# Mutations in an antibody Fv modelled against a bacterial GIY-YIG domain-containing protein

The starting design was a 228-residue antibody Fv, modelled with both variable domains in contact with a bacterial GIY-YIG domain-containing protein. All structures and binding effects described here were computed and await experimental testing.

Target sequence: MKDYYVYILLCNDGSYYTGMTSNMDARLWQHNNAYFPECYTASRLPLKLVYQTTFSDKYQAFDFEHRIKGWSRKKKQALISVDWNALSKVNN

Starting design: VH: EVQLVESGGGLVQPGGSLRLSCAASGFTFSKYAMTWVRQAPGKGLEWVSYINAIGSKTYYADSVKGRFTISRDNSKNTLYLQMNSLRAEDTAVYYCARVTAGFDSMISDVWGQGTLVTVSS VL: DIQMTQSPSSLSASVGDRVTITCQASQDVGDGLNWYQQKPGKAPKLLIYDADFLQTGVPSRFSGSGSGTDFTFTISSLQPEDIATYYCQQSFWPPWTFGQGTKVEIK

Modelled complex:
């Protein structure tokens, strides 16, 4: 059975990066060694893993990652703290 | 239109040098990693080199390590491959390609037309 | 280095046939497997990424499956414009490696 991860990194400038992978250790290595092709994290090292969740369904992981990628900073902060009430109020 | 155009190929003697260029247009070049892939006549594809978006890290295939240098000038939207100490086995069409991240893969989603390098006495 | 072995090396099929190409990695590459199409005299074109995601603009007759070490590429109904060489490529770990290619022809 294969696991798929959606994760959030805290960048050096305080911003967040959202991604997905089947292997968190490999992906963190890619980010930390600037092997990852997108420029965002390479210019904002060091990074801290601040959120990770697991899916057994690759398409559910894909849908979730794309949904949260568009969230506001406040919604992402609430997700990291696991405060569902704060998430609801930010949308209002 | 997103476009990559290679140039600088030609005929060179063994031990010689060439510098390939890849001109990018139609996208924000500095946001993307880049790669070189080559194809010897009648043969398959071989990865050559990779450079991240900001130019801070480079990677090379063992067959070219120490002889080839990938670089980029983000102010000119141009990727380079400096090829030194050329050998007959370096004869190939050289493609540049734009790299994006997939779920697990790194994706060469836009390719240039290629430029031919011939290393012959 | 991770070796990618494609089968078959070449094939000939009729228009409308189902075509299947396999790709085997010497080590686990997760879902980090892409499929490219290359027509004579042209640059490669990305068809499928991450084993089974179809690139935008690619016809739905193309599909992929697999994970880990064993991957399959399928053309559900071969068309004349599908005459090309097809390459698998792992890009999960450096160095990136390609299969040797599969040449597809029409009978």
């Amino acid at each position: 059975m294969k696991d798929y991860y959606v994760y959030i990194l805290l960048c050096n400038d305080g911003s967040y990066y959202t991604g997905m992978t089947s292997n968190m250790d490999a992906r963190l290595w890619q980010h930390n060694n600037a092997y990852f092709p997108e420029c965002y994290t390479a210019s904002r090292l060091p990074l801290k893993l601040v959120y990770q969740t697991t899916f057994s369904d690759k398409y559910q992981a894909f849908d979730f990652e794309h949904r949260i990628k568009g969230w506001s900073r406040k919604k992402k902060q609430a997700l990291i703290s696991v405060d569902w009430n704060a998430l609801s109020k930010v949308n209002n | 239109e997103v476009q990559l155009v290679e140039s600088g190929g030609g005929l060179v003697q063994p031990g010689g040098s060439l510098r390939l260029s890849c001109a990018a247009s139609g996208f924000t070049f500095s946001k993307y990693a880049m790669t070189w892939v080559r194809q010897a006549p009648g043969k398959g594809l071989e990865w050559v080199s990779y450079i991240n978006a900001i130019g801070s890290k480079t990677y090379y295939a063992d067959s070219v390590k120490g002889r080839f240098t990938i670089s980029r000038d983000n102010s000119k939207n141009t990727l380079y491959l400096q090829m030194n100490s050329l050998r007959a086995e370096d004869t190939a069409v050289y493609y540049c390609a734009r790299v994006t991240a997939g779920f697990d893969s790194m994706i060469s989603d836009v390719w240039g037309q290629g430029t031919l390098v011939t290393v012959s006495s | 280095d991770i070796q990618m072995t494609q089968s078959p090396s070449s094939l000939s099929a009729s228009v409308g046939d189902r075509v299947t190409i396999t790709c085997q990695a010497s080590q686990d590459v997760g879902d980090g497997l892409n499929w490219y199409q290359q027509k004579p005299g042209k640059a490669p074109k990305l068809l499928i990424y991450d084993a089974d995601f179809l690139q935008t603009g690619v016809p739905s007759r193309f599909s992929g499956s697999g994970s880990g070490t064993d991957f399959t590429f399928t053309i559900s109904s071969l068309q004349p414009e599908d005459i090309a060489t097809y390459y698998c490529q792992q890009s999960f770990w450096p160095p990136w490696t390609f299969g040797q290619g599969t040449k597809v022809e029409i009978k």

Heavy- and light-chain residues carry the prefixes H: and L:, and target residues have no prefix. Numbering is sequential along each chain and follows no antibody scheme.

The heavy-chain CDRs and CDR-L3 surrounded the target segment from N33 to S43, including the loop residues Y35 and P37. From CDR-H3, H:F103 reached a patch formed by Y4, M20, T21, S22, K58 and A61, while H:D104 hydrogen-bonded to T21 and S22. Aspartates in CDR-L1 and CDR-L2 paired with K2 and K58. Each round compared a variant with the parent sequence, meaning the best design up to that point.

## Round 1: H:N52I/L:D31W

H:N52 in CDR-H2 grazed A34 and A42, while L:D31 in CDR-L1 formed salt bridges with K2 and K58 and a hydrogen bond with Y4. The H:N52I/L:D31W variant was predicted to be a worse binder than the parent sequence. The isoleucine rested against A34 and Y35, the tryptophan kept only Y4, and framework residue L:S67 lost its bond to K2. Nonpolar groups may have suited these polar surroundings poorly, although the two effects were not separated.

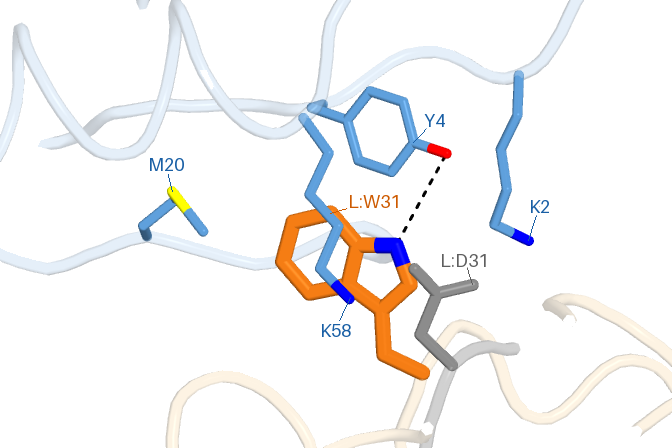
L:D31W beside target K2, Y4, M20 and K58, with the old side chain in gray, the new one in orange and target residues in blue. Throughout, dashed lines are the polar contacts of just the one model drawn; only those that persist from model to model count as bonds in the text.

## Round 2: H:G102E/L:P94L

H:G102 in CDR-H3 had marginal contact with R27, and L:P94 in CDR-L3 lay against Y35. Against the parent sequence, H:G102E/L:P94L roughly tied on predicted affinity and was not retained. Leucine preserved the Y35 contact, while glutamate found no steady partner despite the nearby arginine, so the interface apparently gained little.

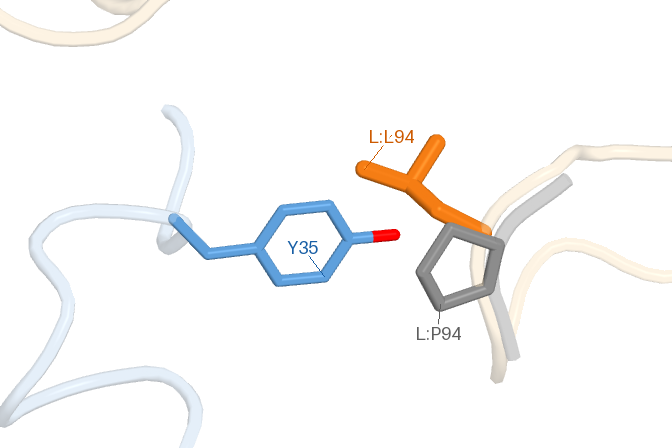
L:P94L beside target Y35.

## Round 3: H:N52R/H:K57R/L:G30L

In CDR-H2, H:N52 brushed A34 and A42, and H:K57 leaned on A34. L:G30 in CDR-L1 skimmed K2 and S22. Carrying all three mutations, the Fv was expected to be a far weaker binder than the parent sequence. It could not be placed reliably on the target. The arginines may have crowded the A34 region, but no contacts were available to test that idea.

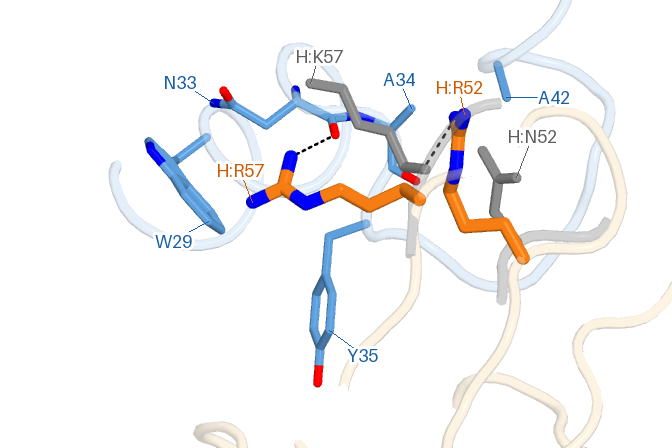
H:N52R/H:K57R with target W29, N33, A34, Y35 and A42.

## Round 4: H:I54R/L:D52Q/L:F53D

H:I54 in CDR-H2 contacted A42 and S43. In CDR-L2, L:D52 formed a salt bridge with K58 and a hydrogen bond with Y59, and L:F53 covered K58, Y59 and F62. Predicted affinity following these mutations turned out far lower, and the binding geometry was uncertain. Putting charges at two hydrophobic contacts while neutralizing a salt-bridge partner plausibly removed too much support at once.

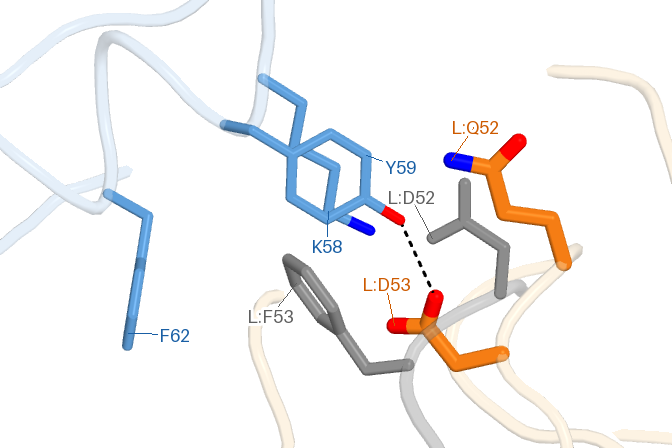
L:D52Q/L:F53D with target K58, Y59 and F62.

## Round 5: L:G30Y

L:G30, which had no side chain to offer, made only glancing contact with K2 and S22. For L:G30Y, computed affinity was far higher, and the variant became the parent sequence. Tyrosine lay against N23 and hydrogen-bonded to it. H:D104 gained a salt bridge with K2, while H:F103 lost contact with S22. The N23 contact may have helped, but so may replacing a flexible glycine with an uncharged residue that steadied CDR-L1.

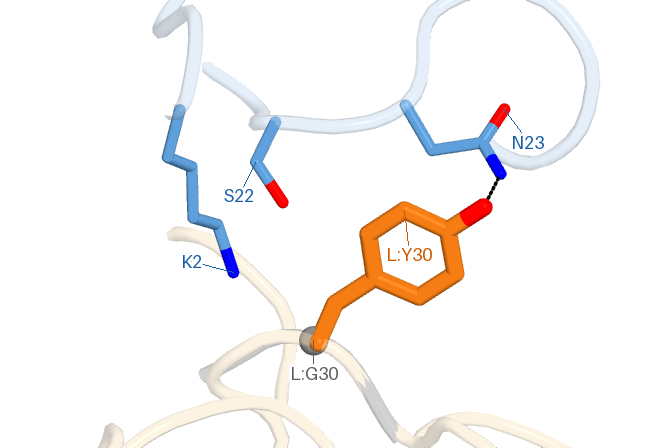
L:G30Y with target K2, S22 and N23.

## Round 6: H:K31S/H:A53S

H:K31 in CDR-H1 and H:A53 in CDR-H2 both rested on C39, the former also making a backbone-to-backbone hydrogen bond with it. The two serine mutations loosened the modelled grip on the target. H:S53 kept its contact and bonded to the C39 backbone, but H:S31 only brushed P37, E38 and C39, and H:I54 lost S43. The new bond probably failed to compensate for the reduced coverage.

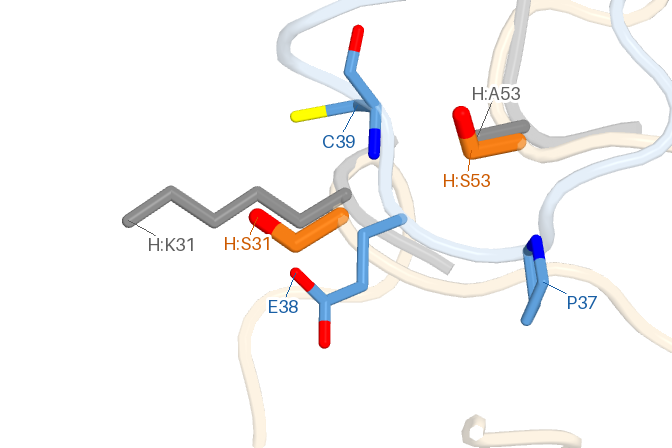
H:K31S/H:A53S with target P37, E38 and C39.

## Round 7: H:F103W/H:D104E/L:Y30L

H:F103 contacted Y4, M20, T21, K58, A61 and F62, and its backbone bonded to T21 and R27. H:D104 engaged K2 and S22, and L:Y30 engaged N23. The triple variant was predicted to be a far worse binder than the parent sequence, and no dependable complex emerged. Enlarging adjacent CDR-H3 residues may have spoiled a close fit, though the light-chain mutation could also have contributed.

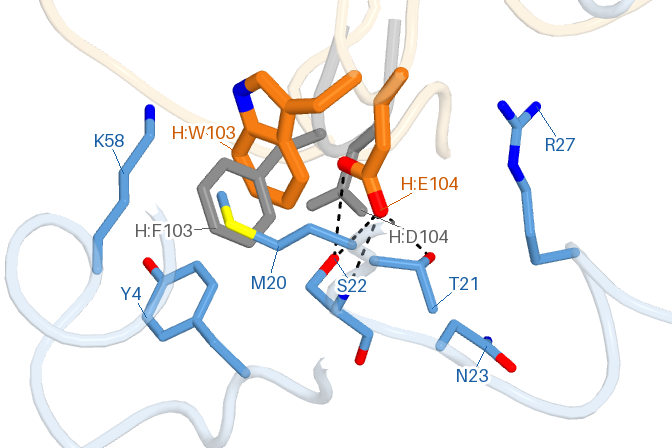
H:F103W/H:D104E with target Y4, M20, T21, S22, N23, R27 and K58.

## Round 8: H:N52D

In the current parent sequence, H:N52 hydrogen-bonded to the A34 backbone. H:N52D lost to that sequence on predicted affinity. Aspartate still touched A34, but the bond was gone. The two residues are nearly the same size, which suggested that the site needed the neutral amide, able to donate a hydrogen bond to a backbone carbonyl as a carboxylate cannot.

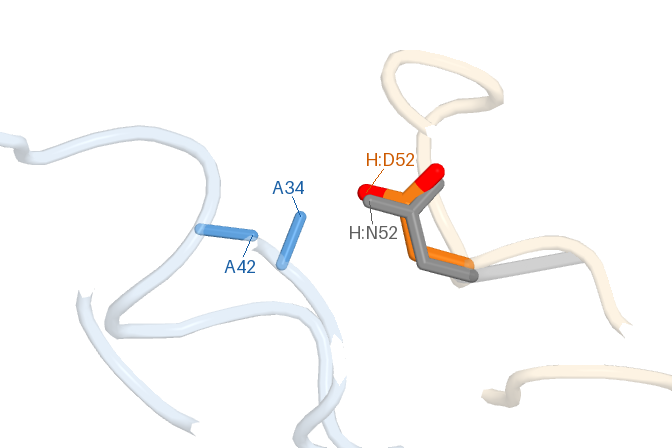
H:N52D with target A34 and A42.

## Round 9: H:A101Y/L:Y30S

H:A101 in CDR-H3 sat against F36 and P37, while L:Y30 touched and hydrogen-bonded to N23. With both mutations, the Fv was expected to be a much weaker binder than the parent sequence. H:Y101 kept the alanine's contacts and added hydrogen bonds to Y17 and E38. L:S30 left N23 and bonded to K2 and S22. These plentiful contacts did not explain the decline, and neither mutation was tested alone.

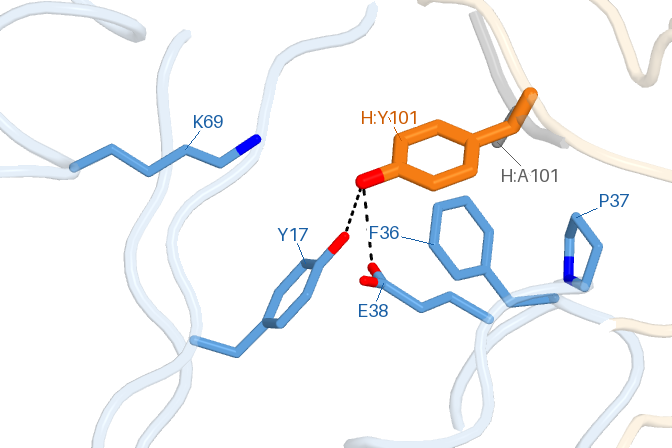
H:A101Y with target Y17, F36, P37, E38 and K69.

## Round 10: H:I54V/L:Y30R/L:F92L

H:I54 contacted A42 and S43, L:Y30 engaged N23, and L:F92 in CDR-L3 lay over N23 and A26. Modelled affinity after the three mutations came out far lower. Valine and leucine retained only faint contacts, while arginine touched N23 and bonded to the S22 backbone. Thinner packing or a positive charge close to K2 could have been responsible.

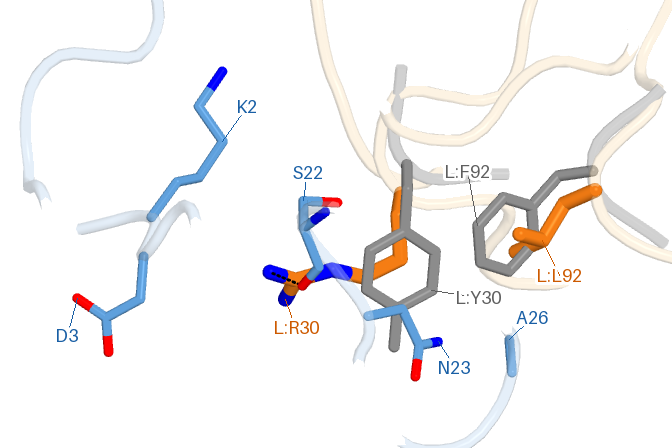
L:Y30R/L:F92L with target K2, D3, S22, N23 and A26.

## Round 11: L:D31N

L:D31 formed salt bridges with K2 and K58 and hydrogen-bonded to Y4. Computed affinity for L:D31N was similar to that of the parent sequence, which stayed in place. Asparagine kept only a hydrogen bond to K58, and H:D104 also lost its salt bridge with K2. These ion pairs apparently contributed little overall, perhaps because water solvates such charges nearly as well as a partner does.

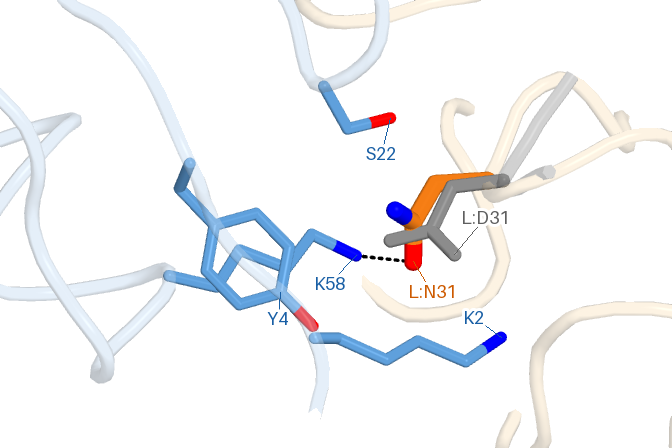
L:D31N with target K2, Y4, S22 and K58.

## Round 12: H:Y59W/H:M106F/L:F92L

H:Y59 in CDR-H2 lay against Y35, H:M106 in CDR-H3 against Q30, Y35 and P37, and L:F92 against N23 and A26. These mutations tightened the predicted grip on the target, and all three were carried forward. H:W59 kept Y35, and H:F106 added F36 to the methionine's contacts. L:L92 touched the target only lightly, and H:K57 lost A34. Broader aromatic surfaces around Y35 were a plausible cause, although no mutation could be credited individually.

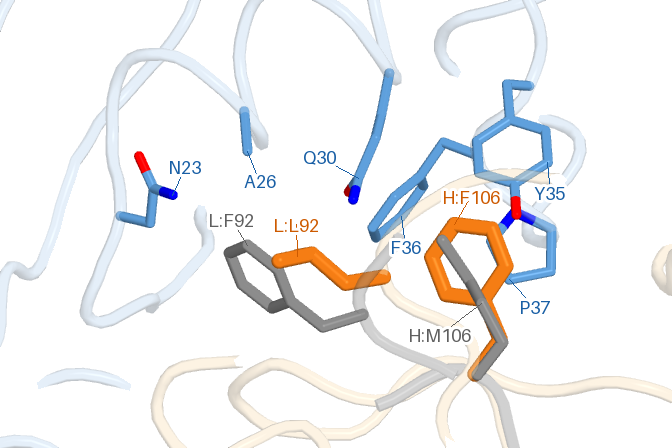
H:M106F/L:F92L with target N23, A26, Q30, Y35, F36 and P37.

## Round 13: L:Y30T

L:Y30 now rested against K2 and N23. L:Y30T was predicted to be about as good a binder as the parent sequence and was not adopted. Threonine merely grazed K2 and S22, so the ring and its N23 contact appeared dispensable in this background. This supported the idea that the earlier gain owed something to replacing glycine.

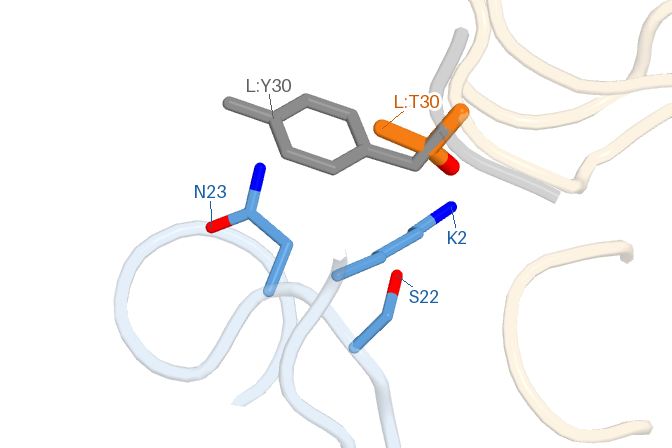
L:Y30T with target K2, S22 and N23.

## Round 14: L:Y30W

The same tyrosine, in contact with K2 and N23, was next changed to tryptophan. L:Y30W approximately tied with the parent sequence on computed affinity, and tyrosine was kept. The indole lay against S22 and N23. The site seemed open enough to accept neutral side chains of very different sizes without rewarding extra bulk.

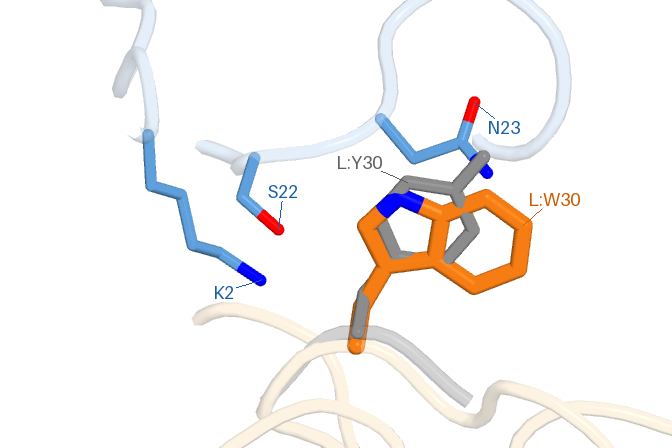
L:Y30W with target K2, S22 and N23.

## Round 15: L:W93Y/L:P94F

In CDR-L3, L:W93 contacted A26 and W29, and L:P94 contacted Y35. Carrying L:W93Y/L:P94F, the Fv was expected to be a stronger binder, and it became the parent sequence. L:Y93 hydrogen-bonded to N23, and L:F94 lay against Y35. H:K57 gained contacts with A34 and Y35, and the H:T58 backbone bonded to Y35. Meanwhile, L:W96 lost its bond to Y35, H:F103 lost A61 and H:F106 lost F36. The pair may have resettled Y35 more favorably against CDR-H2, but their separate contributions remained unknown.

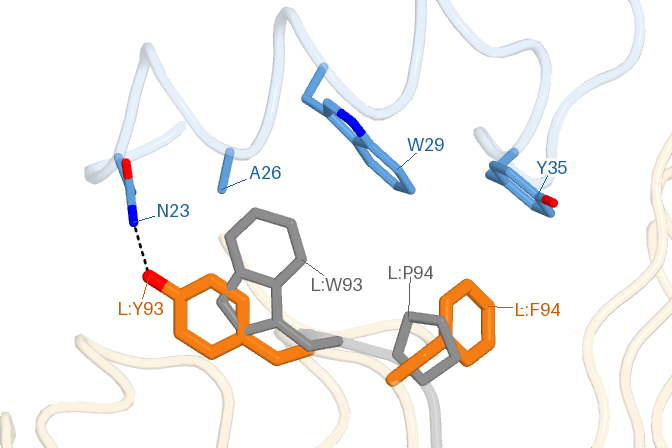
L:W93Y/L:P94F with target N23, A26, W29 and Y35.

## Round 16: L:Y30R

L:Y30 lay against N23 in the new parent sequence. Predicted affinity following L:Y30R alone turned out far lower. Arginine kept N23 and bonded to S22. Some contacts formed elsewhere, but H:K57 and H:T58 disengaged from Y35, and H:D104 lost its bond to T21. Since threonine and tryptophan had been tolerated, positive charge near K2 was a likelier cause than size. It may also have contributed in round 10.

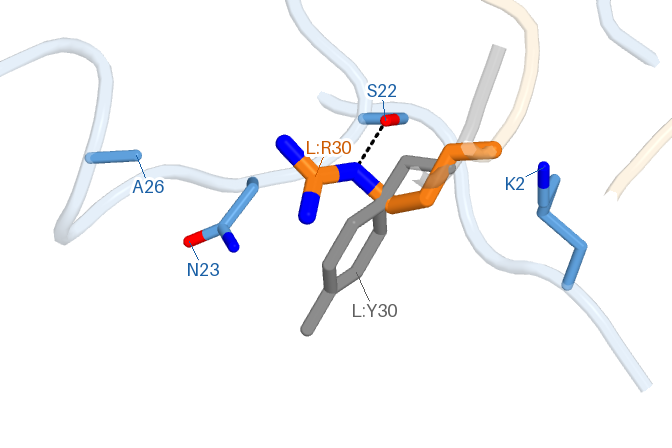
L:Y30R with target K2, S22, N23 and A26.

## Round 17: H:N52V

H:N52 still hydrogen-bonded to the A34 backbone. For H:N52V, modelled affinity was far lower than for the parent sequence. Valine touched Y35 but could not supply that bond, while H:T58 lost its bond to Y35 and H:W59 lost contact with W29. Every variant replacing this asparagine had fared worse in the predictions, suggesting that its amide helped position CDR-H2 on the target loop.

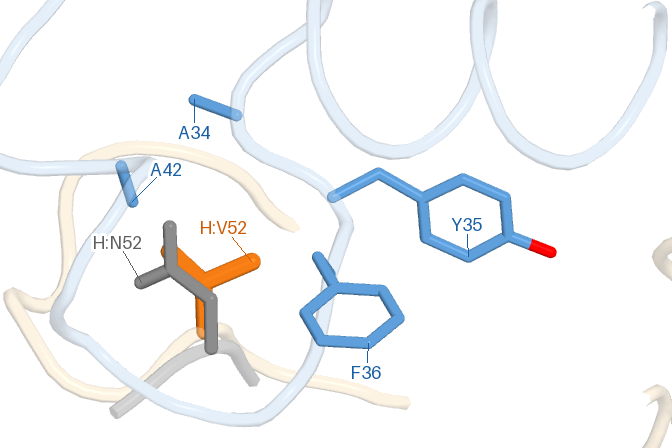
H:N52V with target A34, Y35, F36 and A42.

## Round 18: H:F103I/L:D31V/L:D52E

H:F103 contacted Y4, M20, T21, K58 and F62, with backbone bonds to T21 and R27. L:D31 engaged K2, Y4 and K58, and L:D52 engaged K58 and Y59. The three mutations left the predicted grip essentially as it was and were not retained. Isoleucine preserved everything except the K58 contact, and glutamate kept the K58 salt bridge. Valine only skimmed K2 and S22, and further light-chain contacts with K2, K58 and Y59 disappeared. The preserved CDR-H3 interactions apparently mattered more than these polar ones.

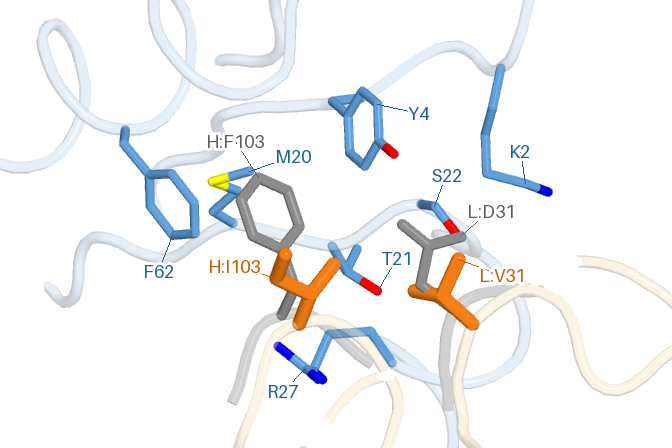
H:F103I/L:D31V with target K2, Y4, M20, T21, S22, R27 and F62.

## Final design and the preferences of the target

The best design was that of round 15, which combined H:Y59W/H:M106F with L:G30Y/L:F92L/L:W93Y/L:P94F. It was predicted to bind far better than the starting design, and its interface was modelled with confidence.

Final sequence: VH: EVQLVESGGGLVQPGGSLRLSCAASGFTFSKYAMTWVRQAPGKGLEWVSYINAIGSKTWYADSVKGRFTISRDNSKNTLYLQMNSLRAEDTAVYYCARVTAGFDSFISDVWGQGTLVTVSS VL: DIQMTQSPSSLSASVGDRVTITCQASQDVYDGLNWYQQKPGKAPKLLIYDADFLQTGVPSRFSGSGSGTDFTFTISSLQPEDIATYYCQQSLYFPWTFGQGTKVEIK

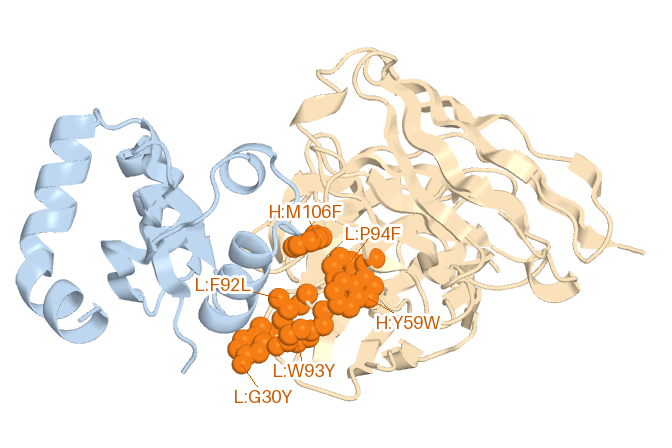
The whole final complex, with the target in pale blue, the binder in pale orange and side chains that differ from the start as orange spheres.

The predictions favored aromatic side chains around target Y35 and P37, supplied by H:W59, H:F106 and L:F94 alongside the original H:Y50, although these mutations were only tested in groups. On the same loop, they favored asparagine at H:52 to bond with the A34 backbone, and retention of H:K31 and H:A53 against C39. The patch formed by Y4, M20, T21 and F62 suited a hydrophobic residue at H:103, either phenylalanine or isoleucine, with its backbone bonds intact and H:D104 beside it. Near N23, an uncharged tyrosine, threonine or tryptophan served at L:30, while the charge at L:31 appeared optional.

The clearest mutations to avoid were arginine at L:30 and aspartate or valine at H:52. With less certainty, because they occurred only in combinations, the predictions also disfavored larger residues at H:101, H:103 and H:104, and charges at the hydrophobic contacts made by H:I54 and L:F53.